Designing a minibinder for a PsbP C-terminal domain-containing protein

The starting design is a 70-residue minibinder that lays its second helix across the strands of its target, a PsbP C-terminal domain-containing protein from Pseudomonadota. All structures here are computed, and every verdict on binding comes from a prediction about the interface, not from a measurement.

Target sequence: MRLSPLLFIALLFFAQGAQADIEKIAIPTKNGMSSYWWPKLPSVAGWHQDQDSSFRYSVNALTLDNVMFSNAETVMYAKASFKPRIPEIKSLEMLIENDKEDFLKNFPGVEIQETQSLTTADGKQFKSFTYFSKGAGNWERVTYGEEGEFFLIFTISSRSKAGYDANVRAYEKLIELYKEQP

Starting binder sequence: DEDDEDLTKDELRRKIIEYLKLIQAKNKNFPLLFFIRPILSNQDSDILRKWLKDVKKMYANDDDFDIDDE

The two are predicted to dock like this:
């Protein structure tokens, strides 16, 4: 009987790869409790969670050490979208196209370009795009992926190209360390 | 505030962004663009209504960005 040992090995790999923590945050509203989600994020040197801003804006928000979100030149943040709550979004590709369309509608001069994909610590390859709105003073990179019943969206956003260029490698490292094996 | 109950998600997003632009016109250092993507991607009308209420209050109270004082 050899099938049981193979299943045991497969379960160990699956269990080890399912360490990503997506936090559910409940918030009281006029009509009862609502929820949103974000991924827990690995540590990146020189950056920290701005917890007050994270809860205020419903994203897991990071700033450089000793910098508040409100005063930052460049920030990073992540969110998770629970697929059963958005059944009209049928795929990751549809999520990405809707995000592009919404941003273009609000910033018609934005230049959107696909850039190098990023690979997480557990080996998932996430698609990445730059959103540069030079006229609006906004330089972003957005990376999209999936984990279980969630879409994951990771963003770096900067008010200056120099701030973007100085920090985009920390953003790449954040995603490359995502779901790092303990 | 009662009128906000009938707004679609897109209408709520548009109004929130309008208020953020008004706040930025009063304070050039207000980081409007950090909030656009979270707002556009939020799929919960109750959270969007709460944000709309918050930005109206922030605009009326002349707070620049430090609304945690209130």

Along that helix, binder Leu33 and Ile36 meet target Phe107, while binder Phe34 and Phe35 gather around target Phe69. Binder Arg37 forms salt bridges with target Asp99 and Glu140, and the backbone of binder Ser41 hydrogen-bonds to target Lys79. The third helix adds contacts around target Ile27 and Tyr57. Each step makes a swap in the baseline, meaning the best design so far, and is compared with it.

Step 1. Would Phe30→Arg be expected to tighten or loosen the grip on the target? Result: Neither, likely. Binder Phe30, in the loop before the second helix, only grazes target Arg159, and arginine merely brushes Arg159 and Ser70. Elsewhere, binder Lys21 gains contacts with target Asn106 and Phe107, and binder Lys28 with Arg159, while binder Leu33 loses its partners. These changes may cancel out. The baseline keeps Phe30.

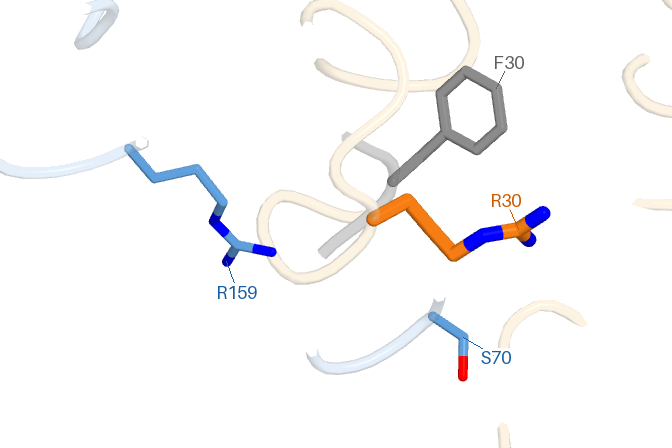
Phe30→Arg near target Ser70 and Arg159, with the old side chain in gray, the new one in orange and target residues in blue. Only one of the repeated predictions is pictured each time, with dashes for its possible hydrogen bonds; only those that persist from model to model count as bonds in the text.

Step 2. Can the Asn29→Tyr variant out-bind the baseline in the prediction? Result: No, it ties. This binder loop residue hydrogen-bonds to target Arg159 through its backbone, and tyrosine does the same. A backbone bond needs no particular side chain, which may be why the swap matters so little. Binder Lys50 loses touch with target Ile27 at no evident cost. Asn29 stays.

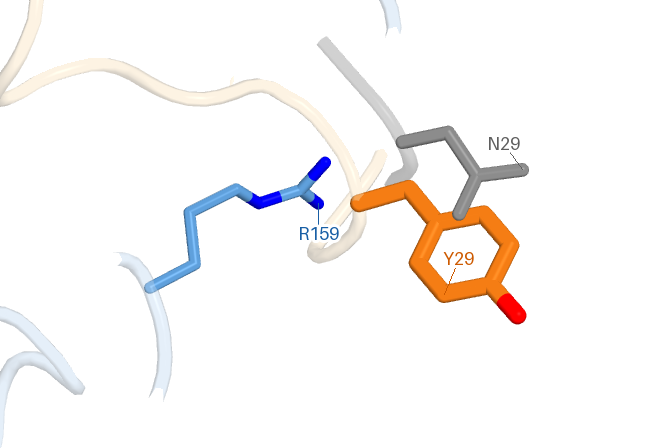
Asn29→Tyr beside target Arg159.

Step 3. What happens to predicted binding in the Phe35→Tyr variant? Result: It likely goes up. On the binder's second helix, either ring rests against target Tyr57 and Phe69. Tyrosine preserves that aromatic contact and adds a hydroxyl, which could suit a partly exposed spot, but no new hydrogen bond appears, so the contacts leave the gain unexplained. Tyr35 joins the baseline.

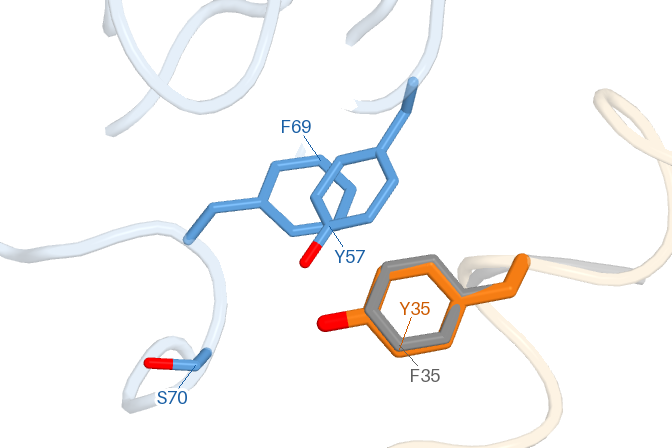
Phe35→Tyr with target Tyr57, Phe69 and Ser70.

Step 4. Should Arg37→Lys tighten or loosen the modelled grip? Result: Loosen it. From the middle of the second helix, binder Arg37 pairs with target Asp99 and Glu140 and lies against Phe103, Tyr131, Val142 and Thr155. Lysine touches Tyr77, Phe103 and Val142 but forms neither salt bridge. Positive charge alone seems insufficient: arginine's longer reach and broad guanidinium group probably let it engage both acids. Arg37 stays.

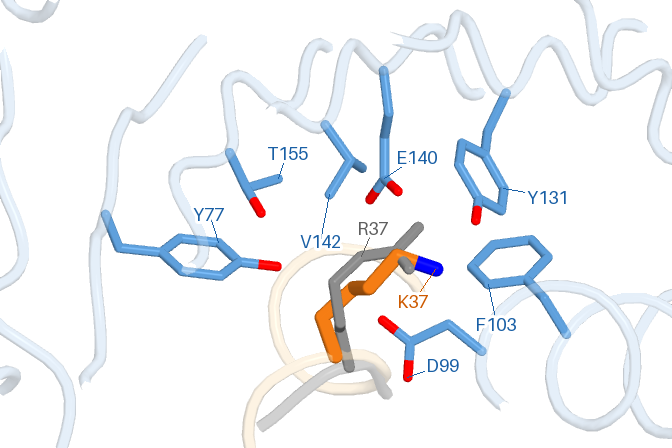
Arg37→Lys among target Tyr77, Asp99, Phe103, Glu140 and Val142.

Step 5. Is the Phe34→Ile variant predicted to out-bind the baseline? Result: No, it falls short. Binder Phe34, early in the second helix, spreads across target Phe69, Ala72, Val75, Ser157, Ser158 and Arg159. Isoleucine holds only Phe69 and Val75, and binder Pro31 also loses contact with Arg159. Although hydrophobic, the branched side chain seems a poor substitute for a flat ring. The baseline is unchanged.

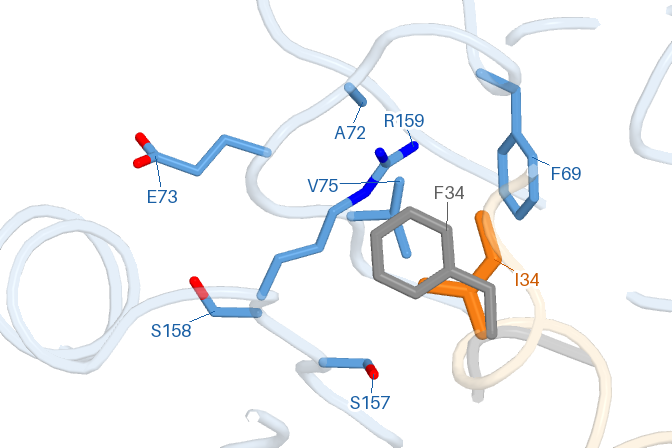
Phe34→Ile with target Phe69, Ala72, Val75, Ser157 and Arg159.

Step 6. What happens to computed binding in the Phe34→Gln variant? Result: It likely goes down. Glutamine remains against target Phe69 and Val75 and hydrogen-bonds to the backbone of Ala72, but it gives up the stretch from Ser157 to Arg159. The new bond apparently does not make up for replacing a rigid ring with a flexible chain. Phe34 is kept.

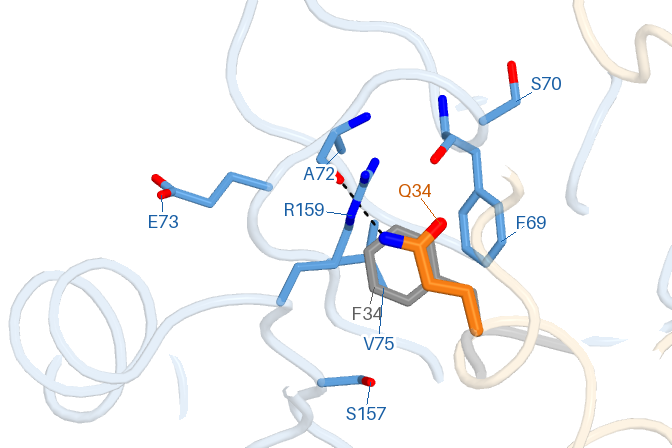
Phe34→Gln with target Phe69, Ala72, Val75 and Arg159.

Step 7. Would Arg37→Val tighten or loosen the predicted hold? Result: Loosen it. Short and uncharged, valine cannot bridge to target Asp99 or Glu140, and it sits instead against Asp102, Phe103, Asn106 and Phe107. The binder settles into a different position, in which its Leu33 loses its contacts and its Lys9 pairs with target Glu88. This suggests that arginine helps position the whole helix. Arg37 remains.

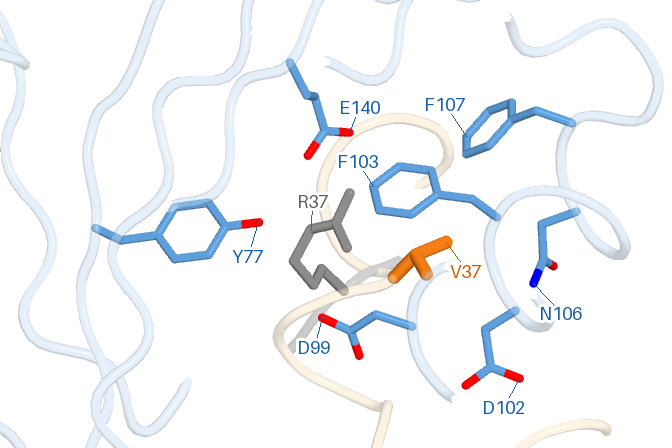
Arg37→Val with target Asp99, Asp102, Phe103, Asn106, Phe107 and Glu140.

Step 8. Can the Glu5→Met variant beat the baseline on predicted binding? Result: No, it falls short. Binder Glu5, in the acidic N-terminal loop, forms a salt bridge with target Lys30. Neutral methionine cannot, and makes only glancing contact with target Asn31. The charge pair seems to matter even this far out on the interface. Glu5 stays.

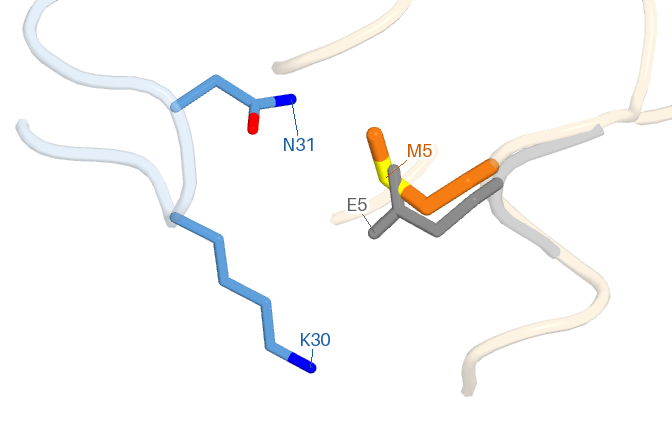
Glu5→Met near target Lys30 and Asn31.

Step 9. Where does predicted binding go in the Arg37→Ile variant? Result: It likely goes down. Isoleucine, like valine, forfeits the salt bridges to target Asp99 and Glu140, and it touches only Asn106 and Phe107. The binder moves again, picking up contacts with target Tyr77, Lys79 and Glu88 but breaking its Glu5 bridge to Lys30 and drawing its Leu33 off Phe107 and Ala136. Hydrophobic bulk appears to be no replacement for a long, charged side chain. The baseline holds.

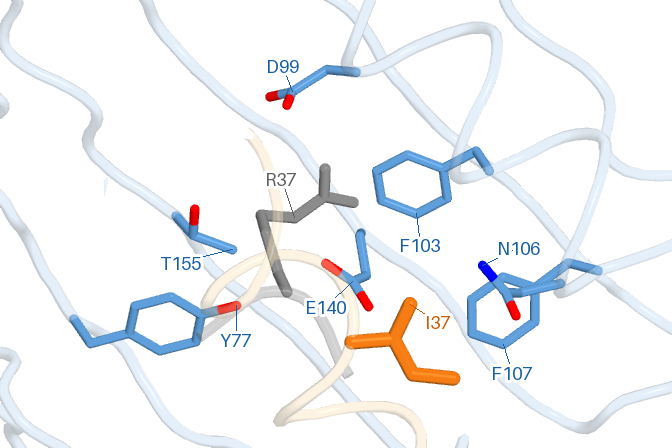
Arg37→Ile with target Asp99, Asn106, Phe107 and Glu140.

Step 10. Is Glu2→Asp expected to tighten or loosen the grip? Result: Neither, likely. Near the tip of the binder's N-terminal loop, neither residue makes lasting contact with the target. The swap keeps the charge and shortens a side chain that has no partner, so a tie is unsurprising. Glu2 is retained.

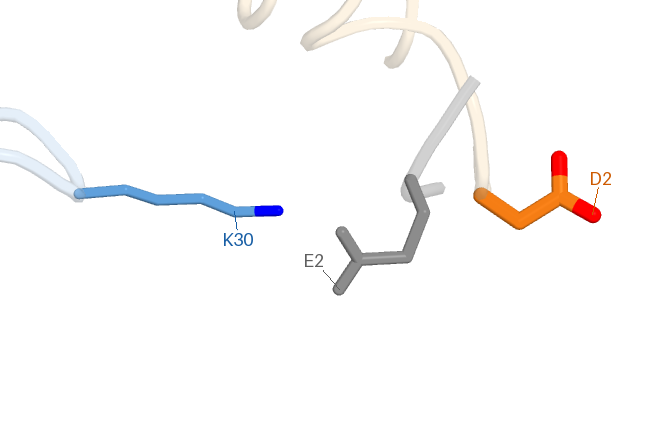
Glu2→Asp, shown with target Lys30.

Step 11. Can the Leu33→Phe variant out-bind the baseline in the model? Result: Yes, it can. Binder Leu33, near the start of the second helix, touches target Phe107, Ala136 and Asn138. Phenylalanine keeps these and extends to Phe103 and Ser133, so the larger ring probably fills this aromatic-lined patch more fully. Binder Leu32 also meets Phe107, and binder Lys21 bonds to the backbone of target Asn106, though a salt bridge from binder Asp44 to target Arg85 is lost. Phe33 is carried forward.

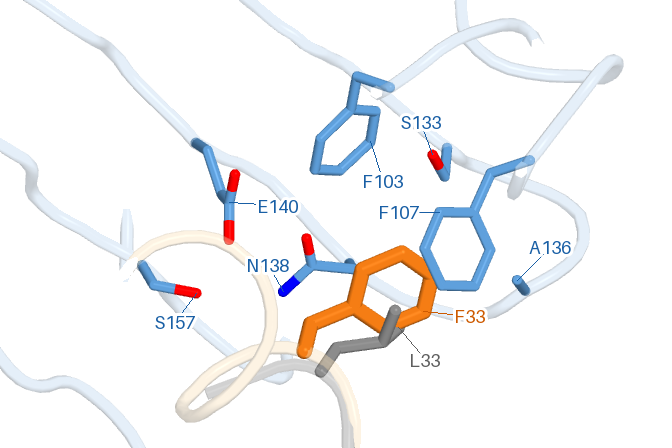
Leu33→Phe with target Phe103, Phe107, Ser133, Ala136 and Asn138.

Step 12. What happens to modelled binding in the Leu40→Val variant? Result: It likely goes down. Late in the binder's second helix, both side chains touch target Asp102, and the variant even adds contact between binder Ile47 and target Tyr36. The contacts do not account for the drop. Valine is shorter and less suited to helices than leucine, and either could contribute. Leu40 stays.

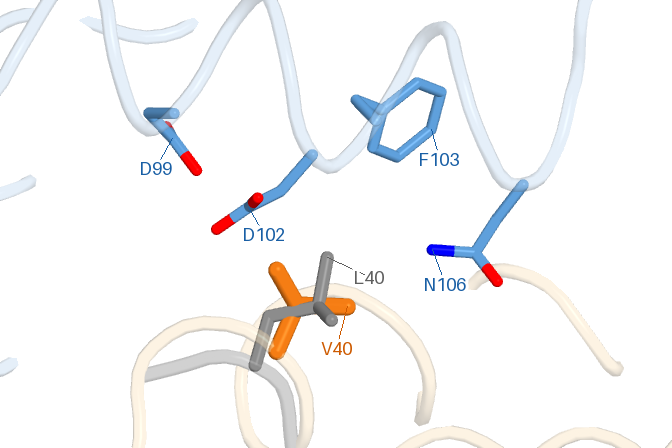
Leu40→Val with target Asp102, Phe103 and Asn106.

Step 13. Would Ser41→Thr tighten or loosen the computed grip? Result: Tighten it. In the baseline, binder Ser41 simply rests against target Lys79 at the end of the second helix. Threonine keeps that contact and hydrogen-bonds to Lys79 through both backbone and side chain. Its extra methyl group may hold the hydroxyl in a useful orientation. Thr41 enters the baseline.

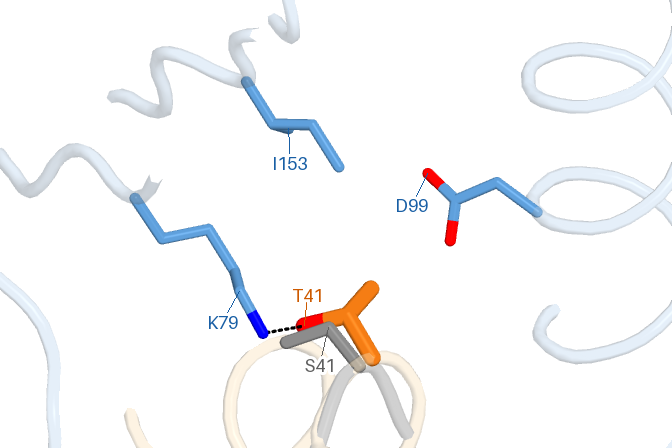
Ser41→Thr with target Lys79, Asp99 and Ile153.

Step 14. With Phe33 and Thr41 in place, is the Arg37→Lys variant predicted to out-bind the baseline? Result: No, it falls short. This time lysine keeps the salt bridge to target Asp99, along with the contacts to Tyr77 and Val142, but it misses arginine's bridge to Glu140 and its contact with Phe103. Engaging both acids again looks important. Arg37 is kept.

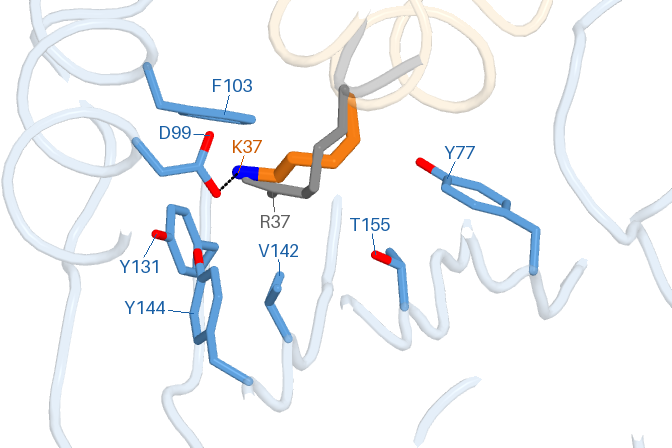
Arg37→Lys with target Tyr77, Asp99, Phe103 and Val142.

Step 15. What happens to predicted binding in the Phe33→Asp variant? Result: It likely goes down, and by a large margin. Aspartate retains only target Asn138, abandoning Phe103, Phe107, Ser133 and Ala136. Binder Lys21 and Leu32 also come away from Phe107, and gains elsewhere, including a hydrogen bond from binder Tyr35 to target Tyr57, do not compensate. A small, charged group probably leaves the hydrophobic patch uncovered and may be repelled by nearby target Glu140. Phe33 stays.

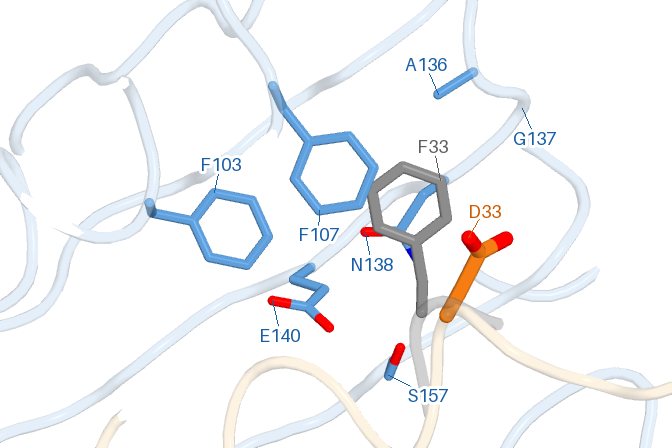
Phe33→Asp with target Phe103, Phe107, Ala136, Asn138 and Glu140.

Step 16. Should Phe34→His tighten or loosen the predicted grip? Result: Neither, likely. Histidine lies against target Phe69 and Val75 and hydrogen-bonds to the backbones of Phe69 and Ala72. It gives up Ser157 and Arg159, and binder Phe33 slips off target Ser133. Glutamine lost similar contacts and fell behind an earlier baseline, so keeping a flat ring while adding polar bonds may be what lets histidine break even. The baseline keeps Phe34.

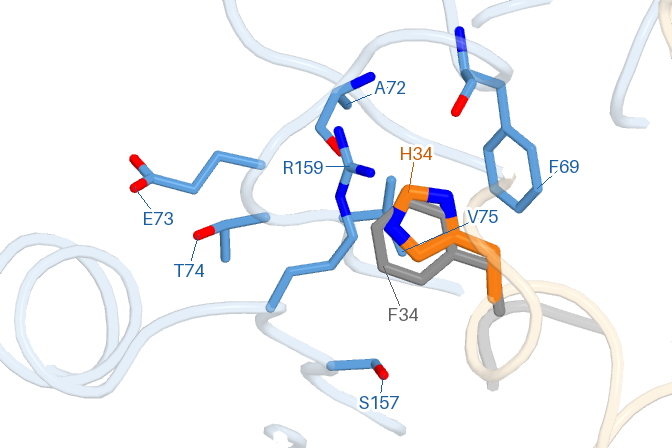
Phe34→His with target Phe69, Ala72, Val75, Ser157 and Arg159.

The best design overall carries Leu33→Phe + Phe35→Tyr + Ser41→Thr. It is predicted to bind far better than the starting design, and its interface is modelled with confidence.

Final binder sequence: DEDDEDLTKDELRRKIIEYLKLIQAKNKNFPLFFYIRPILTNQDSDILRKWLKDVKKMYANDDDFDIDDE

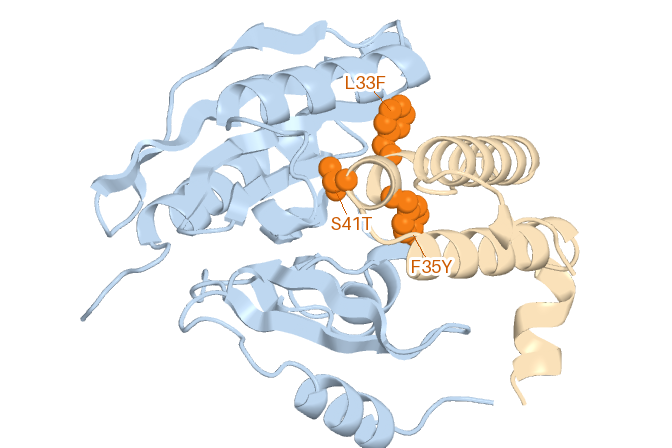
The final complex, with the target in pale blue, the binder in pale orange and the side chains that differ from the start as orange spheres.

For this target, the predictions favor a binder whose second helix carries the interface, with a run of aromatic rings near its start. Position 33 does best with phenylalanine against target Phe103 and Phe107. Position 34 wants a ring beside target Phe69 and Val75, with phenylalanine and histidine about equal, and position 35 prefers tyrosine beside target Tyr57. Farther along, the predictions favor arginine at 37 to reach target Asp99 and Glu140, leucine at 40, and threonine at 41 to bond with target Lys79. Outside the helix, glutamate at 5 suits target Lys30, while positions 2, 29 and 30 tolerate the swaps tried. The predictions count most heavily against aspartate at 33, and also against methionine at 5, isoleucine or glutamine at 34, lysine, valine or isoleucine at 37, and valine at 40.